The starting design is an 84-residue helical minibinder set against sarcosine oxidase subunit gamma from Acuticoccus sediminis.

Target: MDEPVKTMSTTVEALPARARFSLRATEADAAAAGEALAVPLGATIGEIAVAGDRRSLRLGPDEWVVVAPLEDAAPMAGAFAASGIAGSLVEISNREVSFAVSGPAAEDLLAHGCPRDLSRMAPGRGARTVFDGLSVVLWHVEDGFEVDVWRSYAPFLEALLTAAQRELAVTV

Starting design: MSRRYRERYRKRYEKFRDFLKELAKDHPDDPEVQRIKQLYEDAEKAGADSEDAFDYILSLFLDGDFSRGSAADEIYQYMLKYLR

Modelled complex:
């Protein structure tokens, strides 16, 4: 139960809880919003930007997702509220669960359910996309991928990722 | 094999742009269709390629941002066929 599922070429692991926010802000307010949240907001859709343990991913013209340590959630919400920025910051920490997918065959595992060309998604990039029809946010980070899903769908996503992992292992 | 699968889906992402352009021409007075076209273009201005822009628009539908029972629903049904 606590051990990640491992094969020769991939690891699938549920990640511990983190603070998560959906940020809506105009292009004109993005720099100020990033300052309030102490994390840069990327200038292009698909860009991950990092400051310490905080990171953002631009998902749309006025939309970013922000991830931070769980203990940062309250001070970040407070700082944004104090900033007076007209956008919105919605805490989604309790609504989403993340899985790490790593190892040399991580792309092949994810290609089982994701229609995106993951070879074109270099480290430092991410996207809101799908995995076998489930809406997910996909992050390509230094050590592999992270897949975020609504909490109610997390058992389904875990089963799908594990099944894909085992399917890849059968050909060894 | 996964390359051929992704190539087929990439072509559909690119065709979505053409579909959206043509639908907007057919519905010049439909504010939702015109807004969806504008949002797609805004995503392109913010650096989205065809996959990013498609997924952005799809996310808005999944979040419930657009009506069903208008020409905008035709956009969503096109996107759903892609996801099967």
């Amino acid at each position: 139960m606590d051990e990640p599922v491992k094969t020769m070429s991939t690891t699938v692991e549920a990640l511990p809880a983190r603070a998560r926010f959906s940020l809506r802000a105009t292009e004109a307010d993005a720099a100020a919003a990033g300052e309030a949240l102490a994390v840069p907001l990327g200038a292009t859709i698909g860009e991950i930007a990092v400051a310490g343990d905080r990171r953002s991913l631009r998902l749309g013209p006025d939309e970013w997702v922000v991830v931070a340590p769980l203990e940062d959630a309250a001070p970040m919400a407070g700082a944004f509220a104090a900033s007076g920025i007209a956008g919105s910051l919605v805490e989604i920490s309790n609504r989403e669960v993340s899985f790490a997918v790593s190892g040399p065959a991580a792309e092949d595992l994810l290609a089982h359910g994701c229609p995106r060309d993951l070879s074109r998604m270099a480290p430092g990039r991410g996207a809101r996309t799908v995995f076998d029809g489930l809406s997910v946010v996909l992050w390509h980070v230094e050590d592999g991928f992270e897949v975020d899903v609504w909490r109610s769908y997390a058992p389904f996503l875990e089963a799908l990722l594990t099944a894909a992992q085992r399917e890849l292992a059968v050909t060894v | 094999m996964s390359r051929r699968y992704r190539e087929r889906y990439r072509k559909r992402y690119e065709k979505f742009r053409d579909f959206l352009k043509e639908l907007a021409k057919d519905h010049p007075d439909d504010p939702e269709v015109q807004r969806i076209k504008q949002l797609y273009e805004d995503a392109e201005k913010a650096g989205a390629d065809s996959e990013d822009a498609f997924d952005y628009i799809l996310s808005l539908f999944l979040d419930g941002d657009f009506s069903r029972g208008s020409a905008a629903d035709e956009i969503y049904q096109y996107m759903l066929k892609y996801l099967r």

All structures and outcomes here are computed predictions, not laboratory measurements.

The binder's third helix turns Glu51, Asp52 and Asp55 toward target Arg116, Arg120 and Arg125, and lays Tyr56 on target Gly60 and Pro61. From the second helix, Ala46 makes a backbone hydrogen bond with target Ile45. From the first, Arg6 and Arg10 pair with target Asp117.

The first design carries R10Y and E51A, and its predicted affinity is about that of the start. Salt bridges to target Asp117, Arg116 and Arg120 disappear, while both new side chains rest against Arg116, perhaps in compensation. Neither mutation is kept.

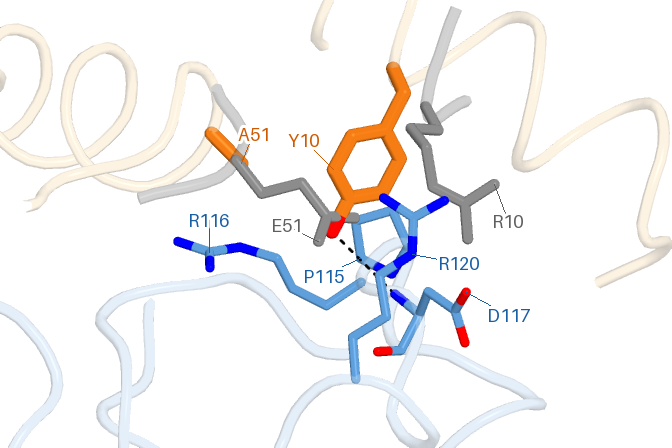
E51A and R10Y near target Arg116, Asp117 and Arg120, with old side chains gray, new ones orange and target residues blue. Throughout, dashed lines are the polar contacts of just the one model drawn; the text counts only contacts that most of the models share.

A46E with E51Q leaves the modelled hold on the target far looser. No reliable pose emerges, so contacts cannot explain the loss. Since binder position 51 has just accepted alanine, suspicion falls on placing a charge beside the hydrophobic target Ile45.

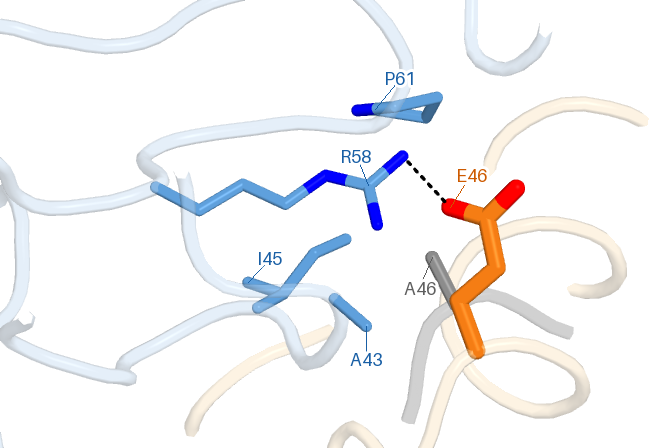
A46E near target Ile45, Arg58 and Pro61.

The E51M and D63P design is predicted to bind about as strongly as the start. Methionine still lies against target Arg116 but gives up glutamate's polar bonds, and binder position 63 had little contact to lose. The charge at 51 again looks dispensable.

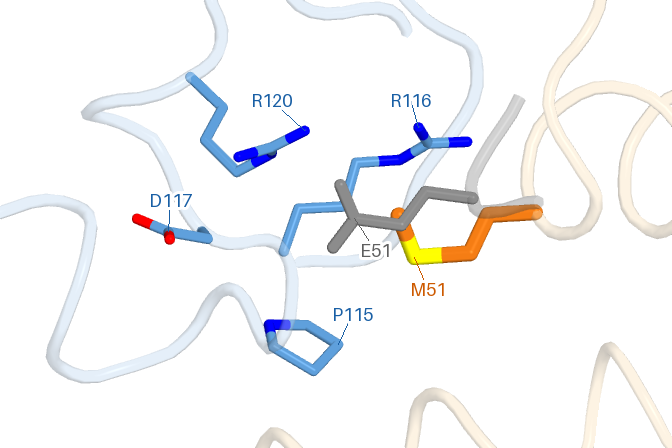
E51M near target Arg116, Asp117 and Arg120.

R6H with A46L seems to hurt predicted binding. Histidine trades the salt bridge to target Asp117 for contact with target Ala111 and the Arg116 backbone. Leucine keeps the bond to target Ile45 and reaches Arg58 and Pro61. Neither mutation can be blamed alone, and the start remains the best design so far.

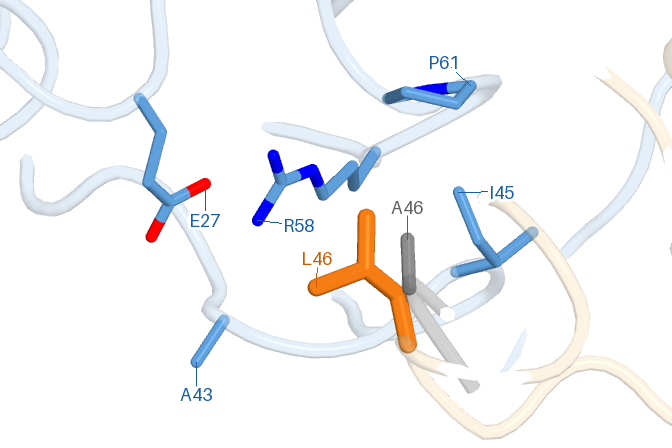
A46L near target Ile45, Arg58 and Pro61.

With S59T and Y82F, predicted affinity is higher than the start's. Serine touched only target Arg128, whereas threonine, with its extra methyl group, also meets Thr129 and Ser135 on the target's strands. Binder Tyr56 gains a hydrogen bond to target Glu63. Position 82 has no lasting contact either way, making threonine the likelier cause. Both mutations are carried forward.

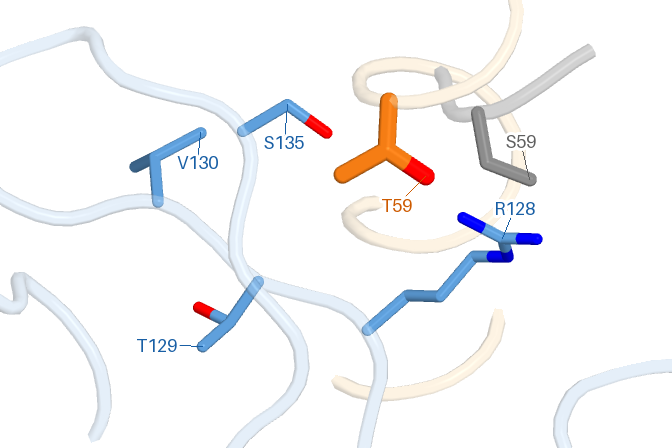
S59T near target Arg128, Thr129 and Ser135.

R6H and Y56S leave the computed hold far looser than in the best design so far. Histidine touches target Asp117 without a salt bridge. Tyrosine covered target Leu59, Gly60, Pro61 and Arg128 and bonded to Glu63, but serine only grazes this patch, probably leaving a gap.

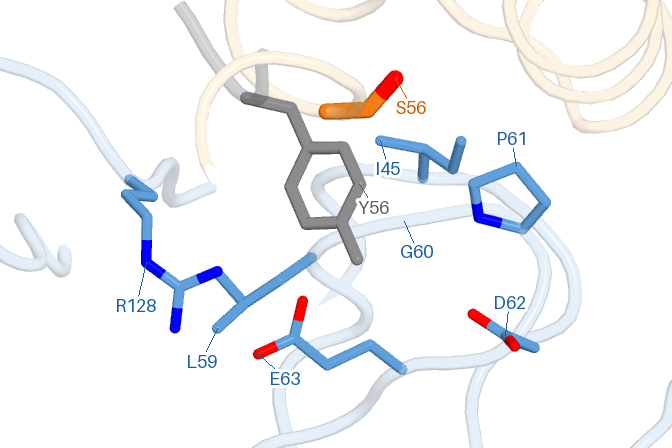
Y56S near target Leu59, Gly60, Pro61 and Glu63.

The R6H and R10Q design is expected to bind about as strongly as the best so far. Histidine again forgoes the bridge to target Asp117, while glutamine removes a positive charge near target Arg120. This tolerance points to Y56S as the main cause of the previous loss.

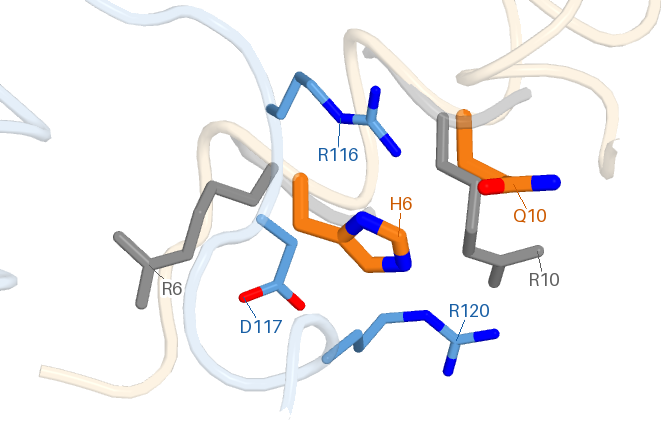
R6H and R10Q near target Asp117 and Arg120.

P31K with A43M seems to help predicted binding. Alanine reached only target Pro61, while the longer, flexible methionine spans target Ile45, Gly60 and Pro61. Position 31 makes no steady contact, so fuller nonpolar packing at 43 is the plausible explanation. Both mutations join S59T and Y82F in the best design so far.

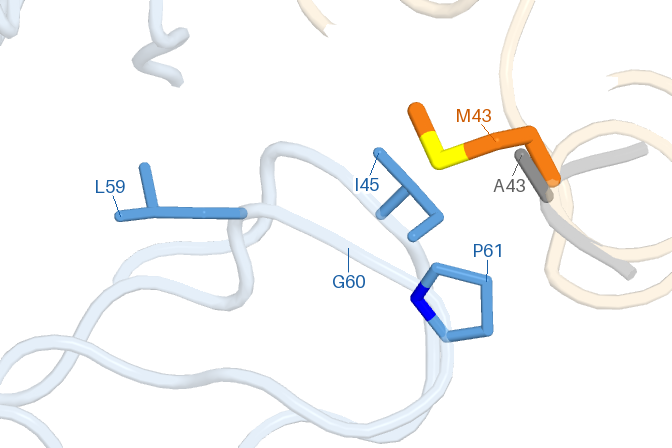
A43M near target Ile45, Gly60 and Pro61.

For A46L with D49S, computed affinity is about the same as that of this new best. Leucine adds contact with target Arg58 and Pro61, but serine drops the salt bridge to target Arg120 and binder Met43 slips off target Gly60. Gains and losses may cancel, and the pair is set aside.

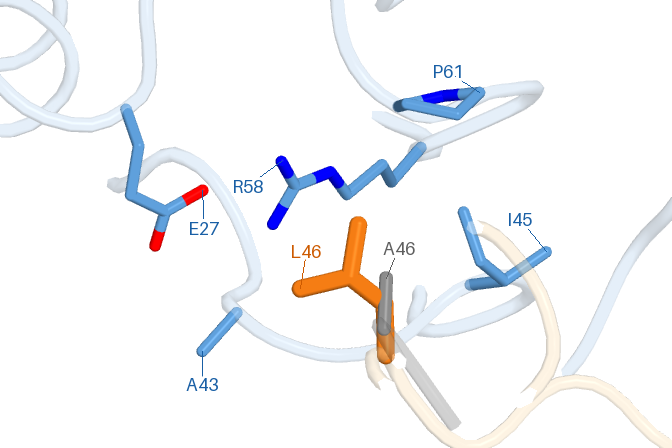
A46L beside target Ile45, Arg58 and Pro61.

S2T and K45R leave the predicted hold much as it was. Both substitutions are conservative, and neither position steadily engages the target before or after.

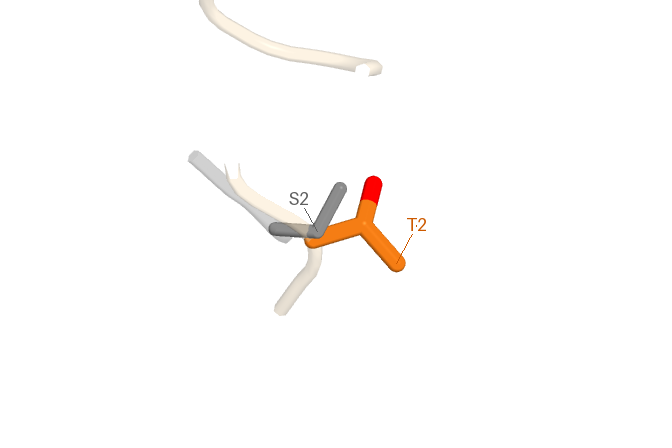
S2T, with no target residue close enough to draw.

Combining K45R with A46L gives a design modelled to bind about as strongly as the best so far. The arginine now pairs with target Glu27, and leucine touches target Glu27, Ile45, Arg58 and Pro61. The contacts do not explain why this larger footprint brings no benefit.

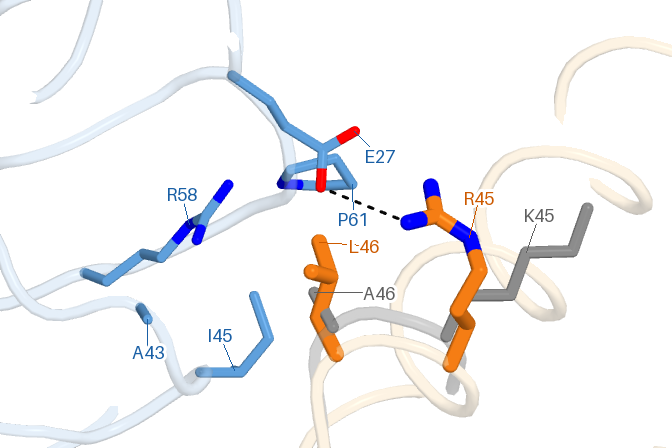
A46L and K45R near target Glu27, Ile45 and Arg58.

L62I with D63P appears to weaken predicted binding. Both original residues only brush the target; isoleucine does likewise near target Val130, and proline makes no lasting contact. Binder Asp49 also loses its bridge to target Arg120. Proline can distort a helix, but D63P was tolerated alongside E51M, so the cause remains uncertain.

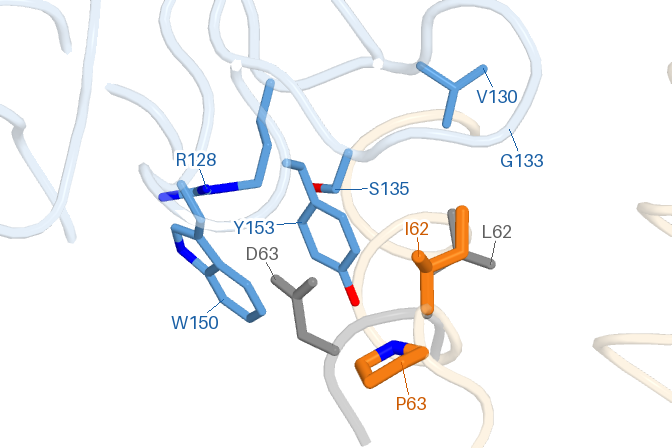
L62I and D63P near target Val130, Gly133 and Ser135.

With R10Y and L62Y, expected affinity roughly matches that of the best design so far. Binder Tyr10 replaces a like-charge encounter with a hydrogen bond to target Arg120, and Tyr62 settles on target Val130, Gly133 and Leu134. The loss of binder Asp49's salt bridge may offset these gains.

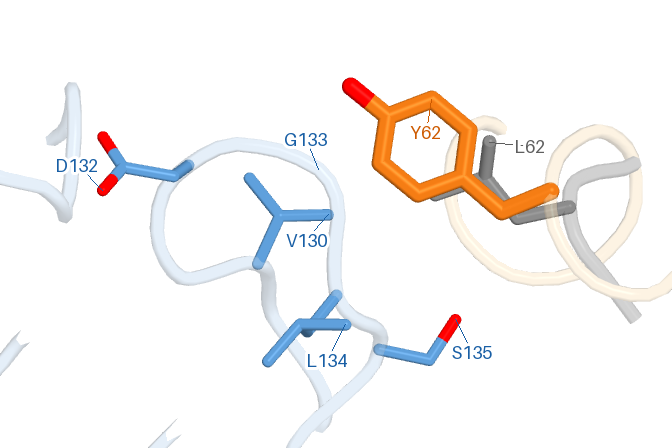
L62Y near target Val130, Gly133 and Leu134.

A46L and S50K leave the modelled hold essentially unchanged. Leucine again reaches target Arg58 and Pro61 as binder Met43 loses target Gly60, suggesting that the two side chains compete for room. Position 50 has no steady partner as serine or lysine.

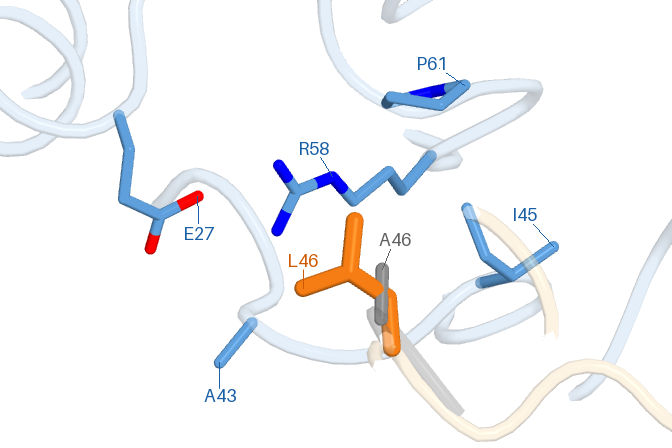
A46L with target Ile45, Arg58 and Pro61.

The D49Y and D63Y design is predicted to bind about as well as the best so far. The first ring exchanges a salt bridge for packing against target Arg120 and Arg125, and the second turns a glancing contact into packing on target Ser135 and Trp150. The exchange appears even.

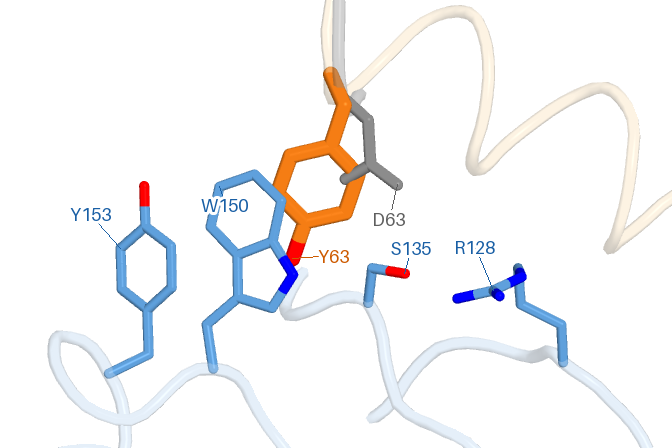
D63Y near target Ser135 and Trp150.

M1V with R84G seems to do little to predicted binding. Both sit at the binder's ends, where the methionine merely skimmed target Ala111 and neither replacement finds a lasting contact.

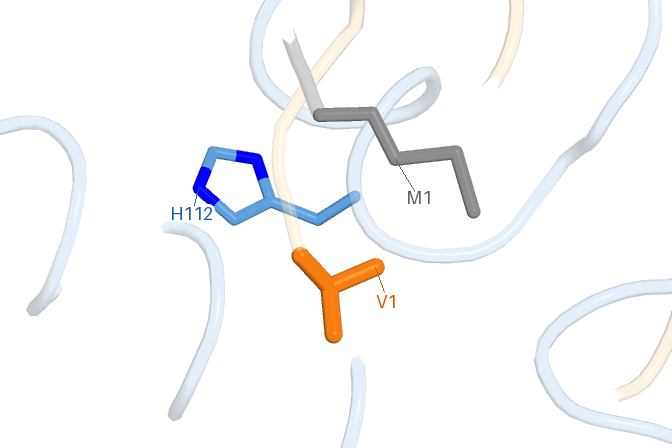
M1V near target His112, with the old binder laid onto the new pose.

With Y56R and T59S, predicted affinity is far lower than that of the best design so far. Arginine pairs with target Glu63, but abandons target Leu59 and Gly60 and brings positive charge close to target Arg24 and Arg128. Serine gives up target Thr129 and Ser135. Lost packing and repulsion probably both contribute.

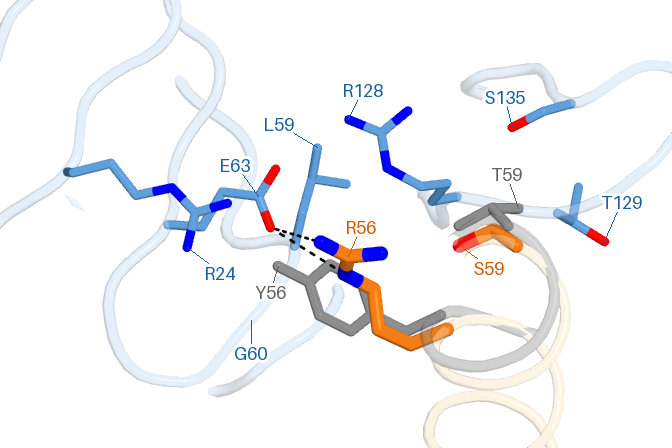
Y56R and T59S near target Arg24, Glu63, Arg128 and Ser135.

L39V and D49E leave the computed hold about where it was. Valine still rests on target Pro61, and glutamate preserves the salt bridge to target Arg120, so both sites seem to accept a small change in length.

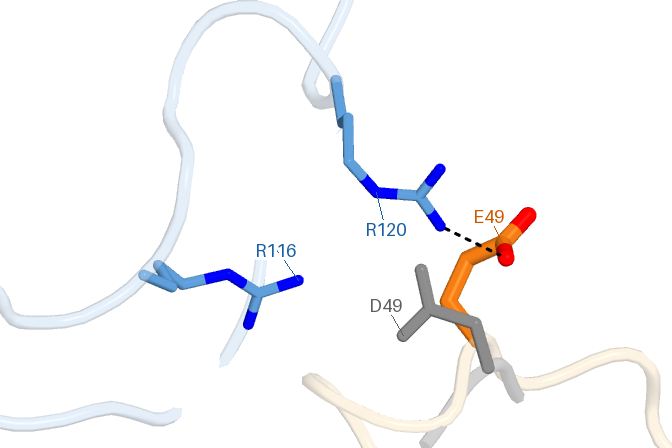
D49E near target Arg116 and Arg120.

The best design overall carries P31K, A43M, S59T and Y82F. It is predicted to bind better than the start, with a confidently modelled interface.

Final design: MSRRYRERYRKRYEKFRDFLKELAKDHPDDKEVQRIKQLYEDMEKAGADSEDAFDYILTLFLDGDFSRGSAADEIYQYMLKFLR

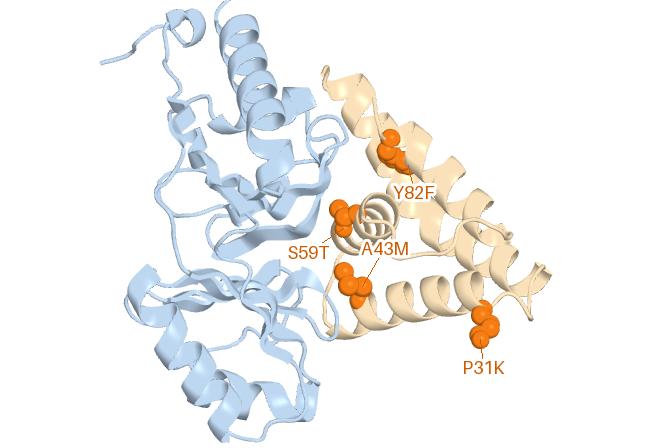
The final complex, with the target pale blue, the binder pale orange and side chains that differ from the start as orange spheres.

Against this target, the predictions favor close packing on two neighboring surfaces: the patch formed by target Ile45, Gly60 and Pro61, and the strands bearing target Arg128, Thr129 and Ser135. In the binder, that means tyrosine at 56 to span them and bond to target Glu63, probably helped by a long nonpolar side chain at 43 and threonine at 59. Alanine suffices for the backbone bond at 46. Acidic residues at 52 and 55 complement target Arg116, though neither is varied, while the charges at binder positions 10, 49 and 51 appear replaceable.

The predictions disfavor designs with a small or positive residue at 56 and, less certainly, an acid at 46. Extra contacts around the rim bring no evident gain, so the central packing deserves attention first.